Edits to a minibinder against PhoP

The target was the alkaline phosphatase synthesis transcriptional regulatory protein PhoP from Lachnospiraceae, possibly a single domain of it.

Target sequence: MGLWGLWLKIKRNTDSEAILYYKDLKIDYEKKRVWLKEKEIKLTPKEWKLLELLSRNKGRIITKDVLLNQVWDIDGKYVEEHAVTVSINRLRKKIEKNTEYIYIKNIFGLGYTFGE

Starting binder sequence: SLEREARDAYVFLIDAPDELPEASDPELRRLLERFRRLARERRGEPKAEILRRAFREMPGLLYNLRKYEEPLRELYGPEDYDAYMSVIMRVIQ

Computed backbone of the complex, before any changes:
């Protein structure tokens, strides 16, 4: 492997942990920004945290309880699992509006997953 | 049903203090924090009733939500924001 190949491998690895490119989405975890087909999507802080958690665990099912505890933290005491449903629905409307792809799927009785 | 729709508006108001920009209007933020306290004290009650009581006890809340309609519609999306406000208006009549 020449110096060019090593440089490309190092560059890709550095970018891949900070930025996810997945179908029509670009997610910059360091800057907390997301684009759909090169148009930036404005997210609320909770919508961002939901997207980050789900997309960092692409392909895995994350339960509503886990999402509630991770995103709503201590405030979950007076907030029900319905809060997760409402915020996920808003997030999906923003990132799935102008694309062929479904990024977030409800897995009946279990939770939500990103991708696949 | 009205109660099912009220749950969405309830979540919108509960979450709003955490979702608004730091530079947002202190009056709206203060009223939403008061809503959060009222909702906590009345946890378990029907959400339509919690909403009805809150807007009766805090008449400035409706005014301030309407005052900041454009930024709130942009933040939450026009369709969702309009649905929350429609339910609120139906509940408090």
């Amino acid at each position: 492997m020449g110096l060019w190949g090593l440089w490309l491998k190092i560059k890709r690895n550095t970018d891949s942990e900070a930025i996810l490119y997945y179908k029509d989405l670009k997610i910059d975890y360091e800057k907390k920004r997301v684009w759909l087909k090169e148009k930036e999507i404005k997210l609320t802080p909770k919508e961002w945290k939901l997207l980050e958690l789900l997309s960092r665990n692409k392909g895995r099912i994350i339960t509503k309880d886990v999402l509630l505890n991770q995103v709503w933290d201590i405030d979950g005491k007076y907030v029900e699992e319905h809060a997760v449903t409402v915020s996920i629905n808003r997030l999906r409307k923003k990132i799935e509006k102008n694309t062929e792809y479904i990024y977030i799927k409800n897995i009946f009785g279990l939770g939500y997953t990103f991708g696949e | 049903s009205l109660e099912r729709e009220a749950r969405d508006a309830y979540v919108f108001l509960i979450d709003a203090p955490d979702e608004l920009p730091e530079a947002s209007d202190p009056e709206l933020r203060r009223l939403l924090e008061r809503f959060r306290r009222l909702a906590r004290e009345r946890r378990g009650e029907p959400k339509a009733e919690i909403l009805r009581r809150a807007f009766r006890e805090m008449p400035g809340l409706l005014y301030n939500l309407r005052k900041y309609e454009e930024p709130l519609r942009e933040l939450y999306g026009p369709e969702d924001y309009d649905a929350y406000m429609s339910v609120i208006m139906r509940v408090i009549q």

All complexes of target and binder were modeled, and the binding outcomes are predictions drawn from them, not measurements.

Trial 1. Lys47His changed a residue in the binder's third helix that formed a salt bridge with target Glu80. Predicted recognition of the target improved over the starting design, and the variant became the template, the best design so far and the basis for further edits. His47 hydrogen-bonded to Glu80 and packed against it. The compact ring may have fitted beside this loop residue better than a flexible lysine.

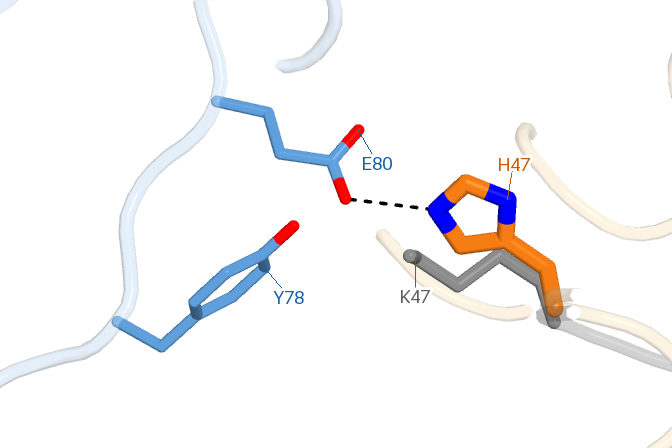
Lys47His near target Tyr78 and Glu80, with the old side chain in gray, the new one in orange and target residues in blue. Dashes in these pictures mark polar contacts in a single prediction; a bond that most other predictions lack is treated as absent in the text.

Trial 2. Arg43Met replaced a binder loop residue that lay against target Tyr78. Set against the template, the variant was predicted to bind less well and was dropped. Met43 still touched Tyr78, which suggested that arginine offered more than bulk, perhaps a favorable interaction between its positive charge and the aromatic ring.

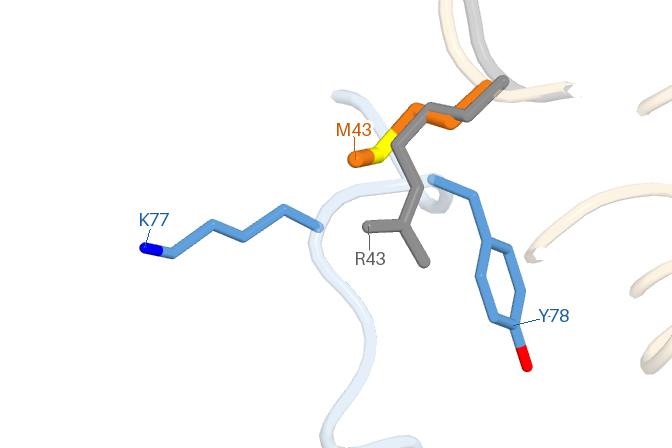
Arg43Met with target Lys77 and Tyr78.

Trial 3. Gly77Leu added a side chain at a binder loop position with no steady target contact. The edit was predicted to be inconsequential and was not adopted. Leu77 packed against target Arg90, Lys93 and Lys94, while salt bridges from binder Asp18 to target Lys77 and from binder Glu19 to target Arg90 disappeared. Gains and losses may have canceled.

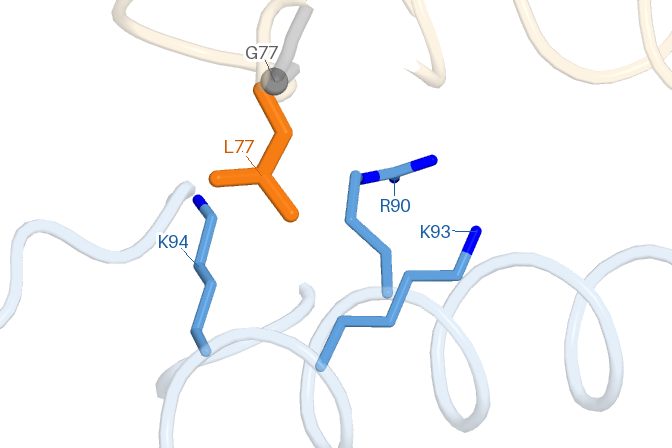
Gly77Leu with target Arg90, Lys93 and Lys94.

Trial 4. Asp15Pro and Arg43Lys were made together. Asp15, in the binder's first helix, had packed against target Lys46 and Trp72 and hydrogen-bonded to the latter, while Arg43 had rested on target Tyr78. Predicted recognition was far poorer than in the template, and both edits were discarded. The binder could not be placed reliably on the target. Proline may have distorted the helix, but the effects of the two edits could not be separated.

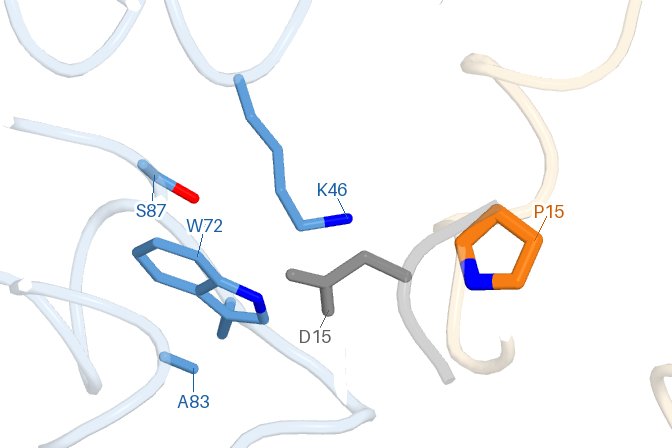
Asp15Pro with target Lys46, Trp72, Ala83 and Ser87.

Trial 5. Asp15Ala removed the binder carboxylate that sat beside target Lys46 and hydrogen-bonded to target Trp72. Modeled binding was far inferior to that of the template, which was retained. Ala15 touched only Lys46, and the salt bridges made by binder Asp18 and Glu19 to target Lys77 and Arg90 were lost. Since alanine suits helices, the cost probably came from losing the aspartate's interactions.

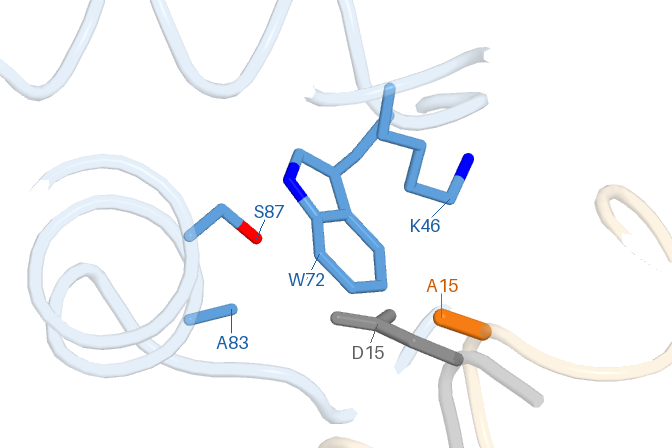
Asp15Ala with target Lys46, Trp72, Ala83 and Ser87.

Trial 6. Tyr84Glu altered a residue in the binder's fifth helix that hydrogen-bonded to target Arg90. The computed verdict was strongly detrimental, and the edit was rejected. Glu84 did form a salt bridge with Arg90, but this was apparently no substitute for tyrosine, whose large ring may both position its hydroxyl and support the binder's own packing.

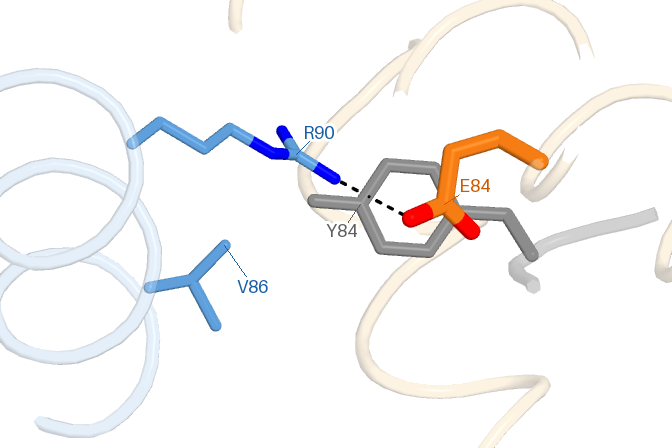
Tyr84Glu with target Val86 and Arg90.

Trial 7. Tyr84Ala cut the same partner of target Arg90 down to a methyl group. Predicted recognition was far poorer than in the template, so tyrosine stayed. Ala84 made no steady target contact, and target Arg90 gained a salt bridge with binder Asp80 while losing the one with binder Glu19. Together with the glutamate result, this pointed to a need for tyrosine's size and shape.

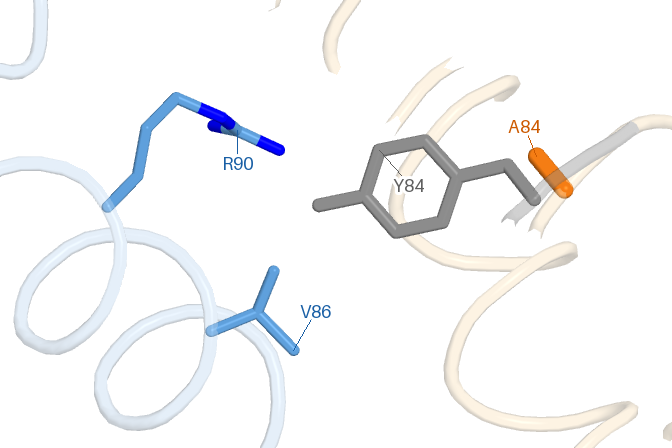
Tyr84Ala with target Val86 and Arg90.

Trial 8. Asp8Leu replaced a residue in the binder's first helix that hydrogen-bonded to target His82. Against the template, expected binding was far inferior, and the edit was not kept. Leu8 packed on target Val86 instead, and binder Arg43 lost contact with target Tyr78. The hydrophobic contact seemingly could not make up for a hydrogen bond that helped align the helix.

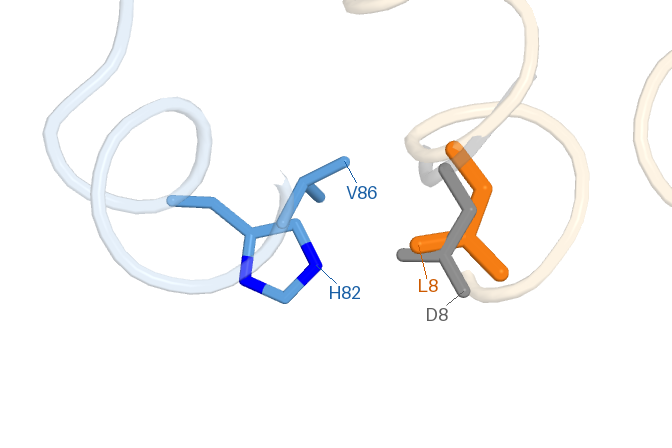
Asp8Leu with target His82 and Val86.

Trial 9. Glu19Gln neutralized a residue in the binder's first helix. The glutamate had packed on target Thr44 and Lys46, hydrogen-bonded to Thr44 and the Lys46 backbone, and formed a salt bridge with target Arg90. The edit was predicted to be strongly detrimental and was discarded. Gln19 kept both hydrogen bonds but lost the salt bridge. Because that bridge had also vanished in trial 3 at no net cost, the likelier need was a negative charge in this generally basic patch.

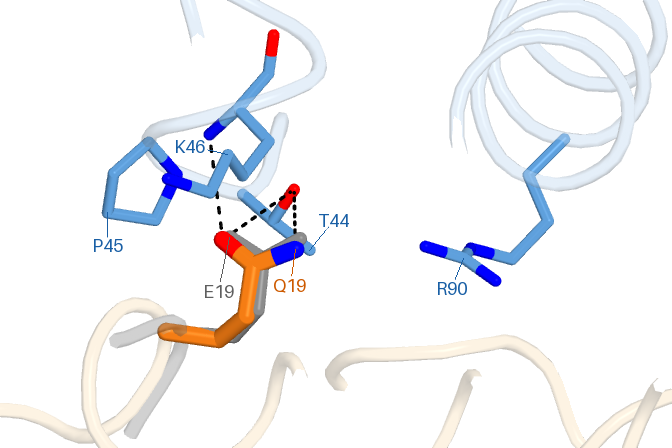
Glu19Gln with target Thr44, Pro45, Lys46 and Arg90.

Trial 10. Arg40Met was combined with Tyr84Lys. Arg40, in the binder's second helix, had only grazed target Gly76 and Tyr78, and Tyr84 had hydrogen-bonded to target Arg90. Modeled recognition was far poorer than in the template, and neither edit was retained. No dependable binding orientation emerged. A lysine facing Arg90 could be repelled, and earlier replacements of Tyr84 had been costly, but the share due to Arg40Met remained unknown.

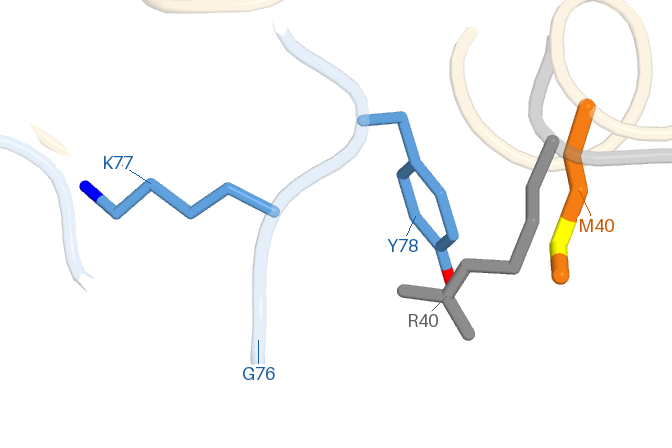
Arg40Met with target Gly76, Lys77 and Tyr78.

Trial 11. Arg4Glu, in the binder's first helix, was paired with the loop edit Gly77Leu. Neither original residue touched the target steadily. Predicted binding was superior to that of the template, and both edits were carried forward. Leu77 again packed on target Arg90, Lys93 and Lys94, and the salt bridge between binder Glu19 and Arg90 was again lost. Gly77Leu alone had been neutral, which implicated Arg4Glu, either by itself or in combination. Glu4 made no steady target contact, so the contacts did not explain the gain.

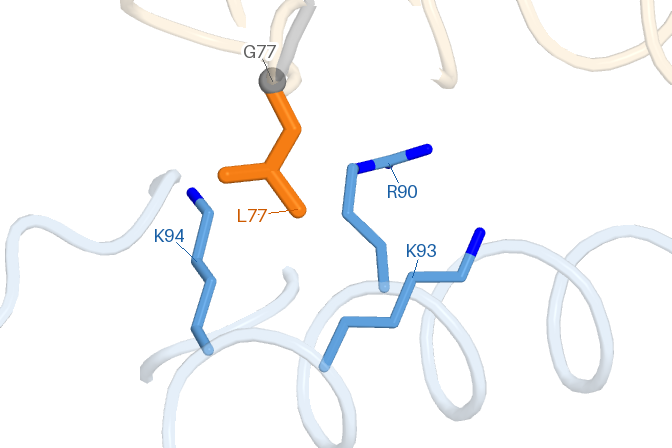
Gly77Leu with target Arg90, Lys93 and Lys94.

Trial 12. Glu19Asp shortened the binder side chain that packed on target Thr44 and Lys46 and hydrogen-bonded to Thr44 and the Lys46 backbone. The computed verdict was detrimental, and the template stood. Asp19 had no steady target contact, and binder Asp18 lost its salt bridge with Lys46. Binder Pro17 now touched target Pro45, and binder Asp15 hydrogen-bonded to target Ser87. In this template, the shorter reach seemed to let the binder shift.

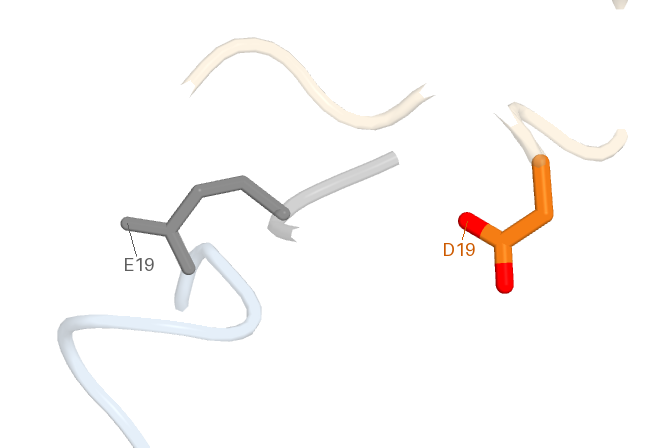
Glu19Asp, with the old binder laid onto the new pose and no target residue near enough to be drawn.

Trial 13. Ile14Tyr enlarged a residue in the binder's first helix that had no steady target contact. Predicted recognition improved, and the variant became the template. Tyr14 hydrogen-bonded to target Asp75 and packed on Asp75, Tyr78 and Val79. Binder Tyr10 also gained contacts with target Tyr78 and Val79, although binder His47 lost its hydrogen bond to target Glu80. The ring probably bridged a gap that isoleucine could not, offering hydrophobic surface and a hydroxyl for the aspartate.

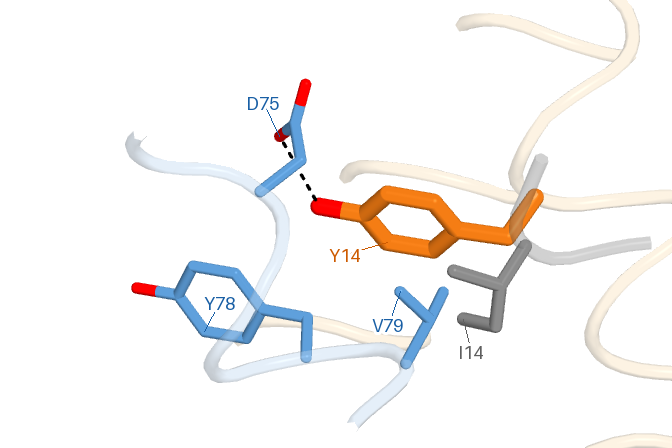
Ile14Tyr with target Asp75, Tyr78 and Val79.

Trial 14. Arg36Thr replaced a residue in the binder's second helix that formed a salt bridge with target Asp75. Modeled binding was indistinguishable from that of the template, and the edit was not adopted. Thr36 made no steady target contact. The bridge appeared dispensable, perhaps because binder Tyr14 also supplied Asp75 with a partner.

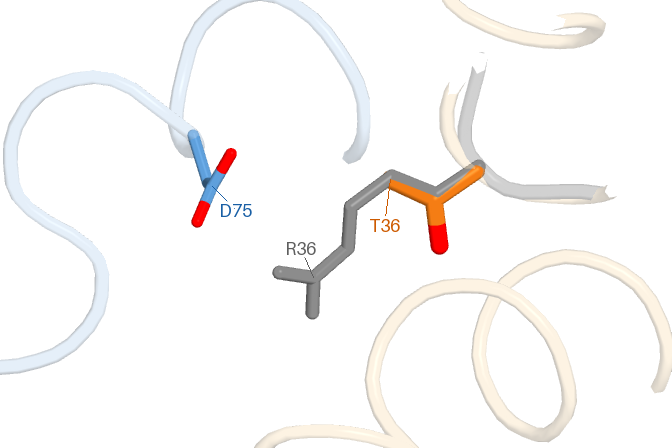
Arg36Thr with target Asp75.

Trial 15. Glu19Asp was tried on the template containing Tyr14, where binder Glu19 packed on target Thr44, Pro45 and Lys46 and hydrogen-bonded to Thr44 and the Lys46 backbone. The edit was predicted to be inconsequential, and glutamate was retained. Asp19 lost both hydrogen bonds but stayed against Thr44 and Pro45. Tyr14 may have steadied the helix enough to tolerate the shorter acid, which would account for the difference from trial 12.

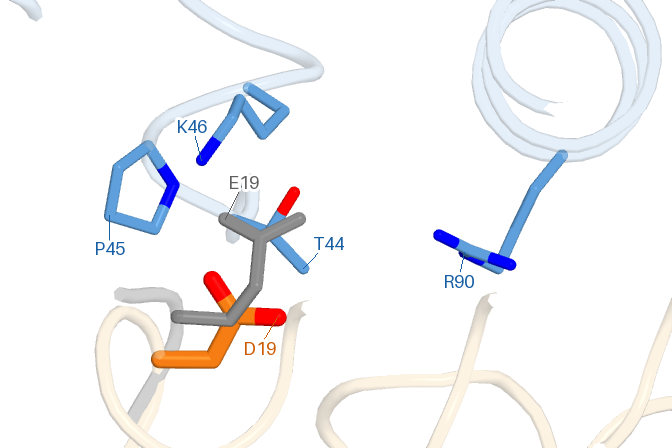
Glu19Asp with target Thr44, Pro45, Lys46 and Arg90.

Trial 16. Asp80Glu lengthened a residue in the binder's fifth helix that packed on target Arg90 and formed a salt bridge with target Lys93. Expected recognition equaled that of the template, which was left unchanged. Binder Glu80 kept the bridge but not the packing. The flexible lysine could presumably pair with an acid of either length.

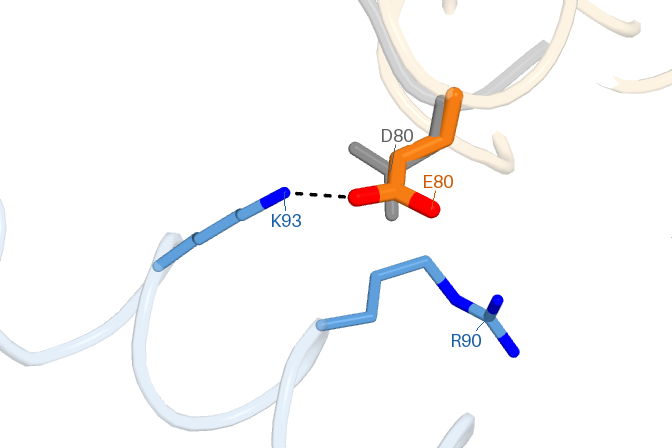
Asp80Glu with target Arg90 and Lys93.

Trial 17. Tyr10Leu changed a residue in the binder's first helix that hydrogen-bonded to the backbone of target Tyr78 and packed on target Val79. Set against the template, predicted binding was far inferior, and the edit was rejected. Leu10 had no steady target contact. Binder Tyr14 also lost its hold on target Asp75, and binder Arg7 its salt bridge with target Glu80. Tyr10 therefore seemed to position its neighbors, through a reach and a hydroxyl that leucine lacks.

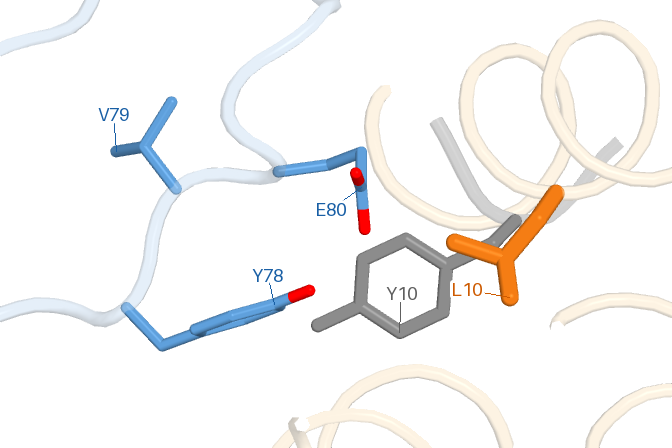
Tyr10Leu with target Tyr78, Val79 and Glu80.

Trial 18. Glu74Asp shortened a residue in the binder's fourth helix that only brushed target Lys42. The computed verdict was inconsequential, and the edit was not kept. Asp74 formed a salt bridge with Lys42, but a charge pair with a loop lysine at the edge of the site was probably too exposed to add much.

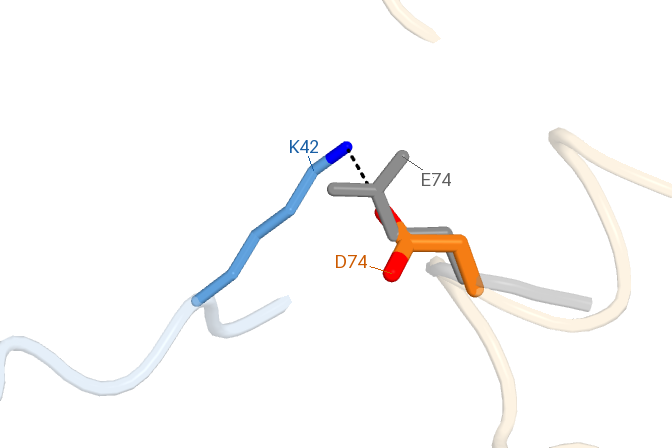
Glu74Asp with target Lys42.

The best design overall was the template from trial 13, carrying Arg4Glu, Ile14Tyr, Lys47His and Gly77Leu. It was predicted to bind far better than the starting design, and its interface was modeled with confidence.

Final binder sequence: SLEEEARDAYVFLYDAPDELPEASDPELRRLLERFRRLARERRGEPHAEILRRAFREMPGLLYNLRKYEEPLRELYLPEDYDAYMSVIMRVIQ

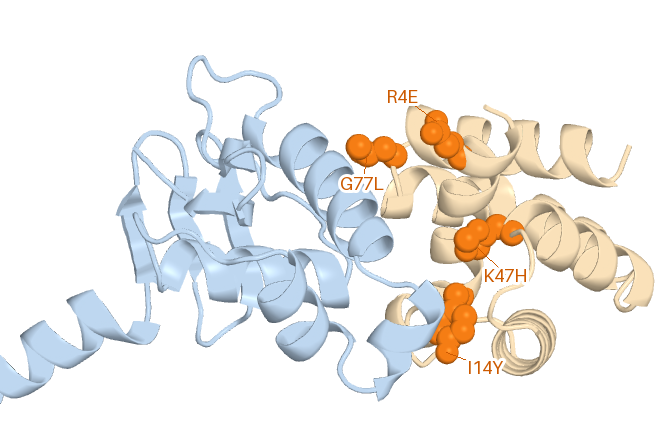
The final complex, with the target in pale blue, the binder in pale orange and the side chains that differ from the start as orange spheres.

The predictions favored an interface carried mainly by the binder's first helix. They favored tyrosines at binder positions 10 and 14, which packed against the target stretch from Asp75 to Val79 and hydrogen-bonded to the Tyr78 backbone and to Asp75, respectively. On the same helix they favored Asp8 facing target His82, Asp15 facing target Trp72 and Lys46, and an acid at position 19 beside target Thr44 and Lys46, with glutamate the safer length.

Elsewhere on the binder, the models preferred Tyr84 against target Arg90 and arginine over methionine at position 43 against target Tyr78. His47 helped when introduced, though its contact with target Glu80 did not persist, and Leu77 helped only in company with Glu4. Binder positions 36, 74 and 80 tolerated the substitutions tried.

The predictions argued against removing the acids at binder positions 8, 15 and 19, or replacing Tyr10 or Tyr84 with smaller side chains. New salt bridges or hydrophobic contacts did not by themselves improve modeled binding, and they did not compensate for the loss of Tyr84 or Asp8.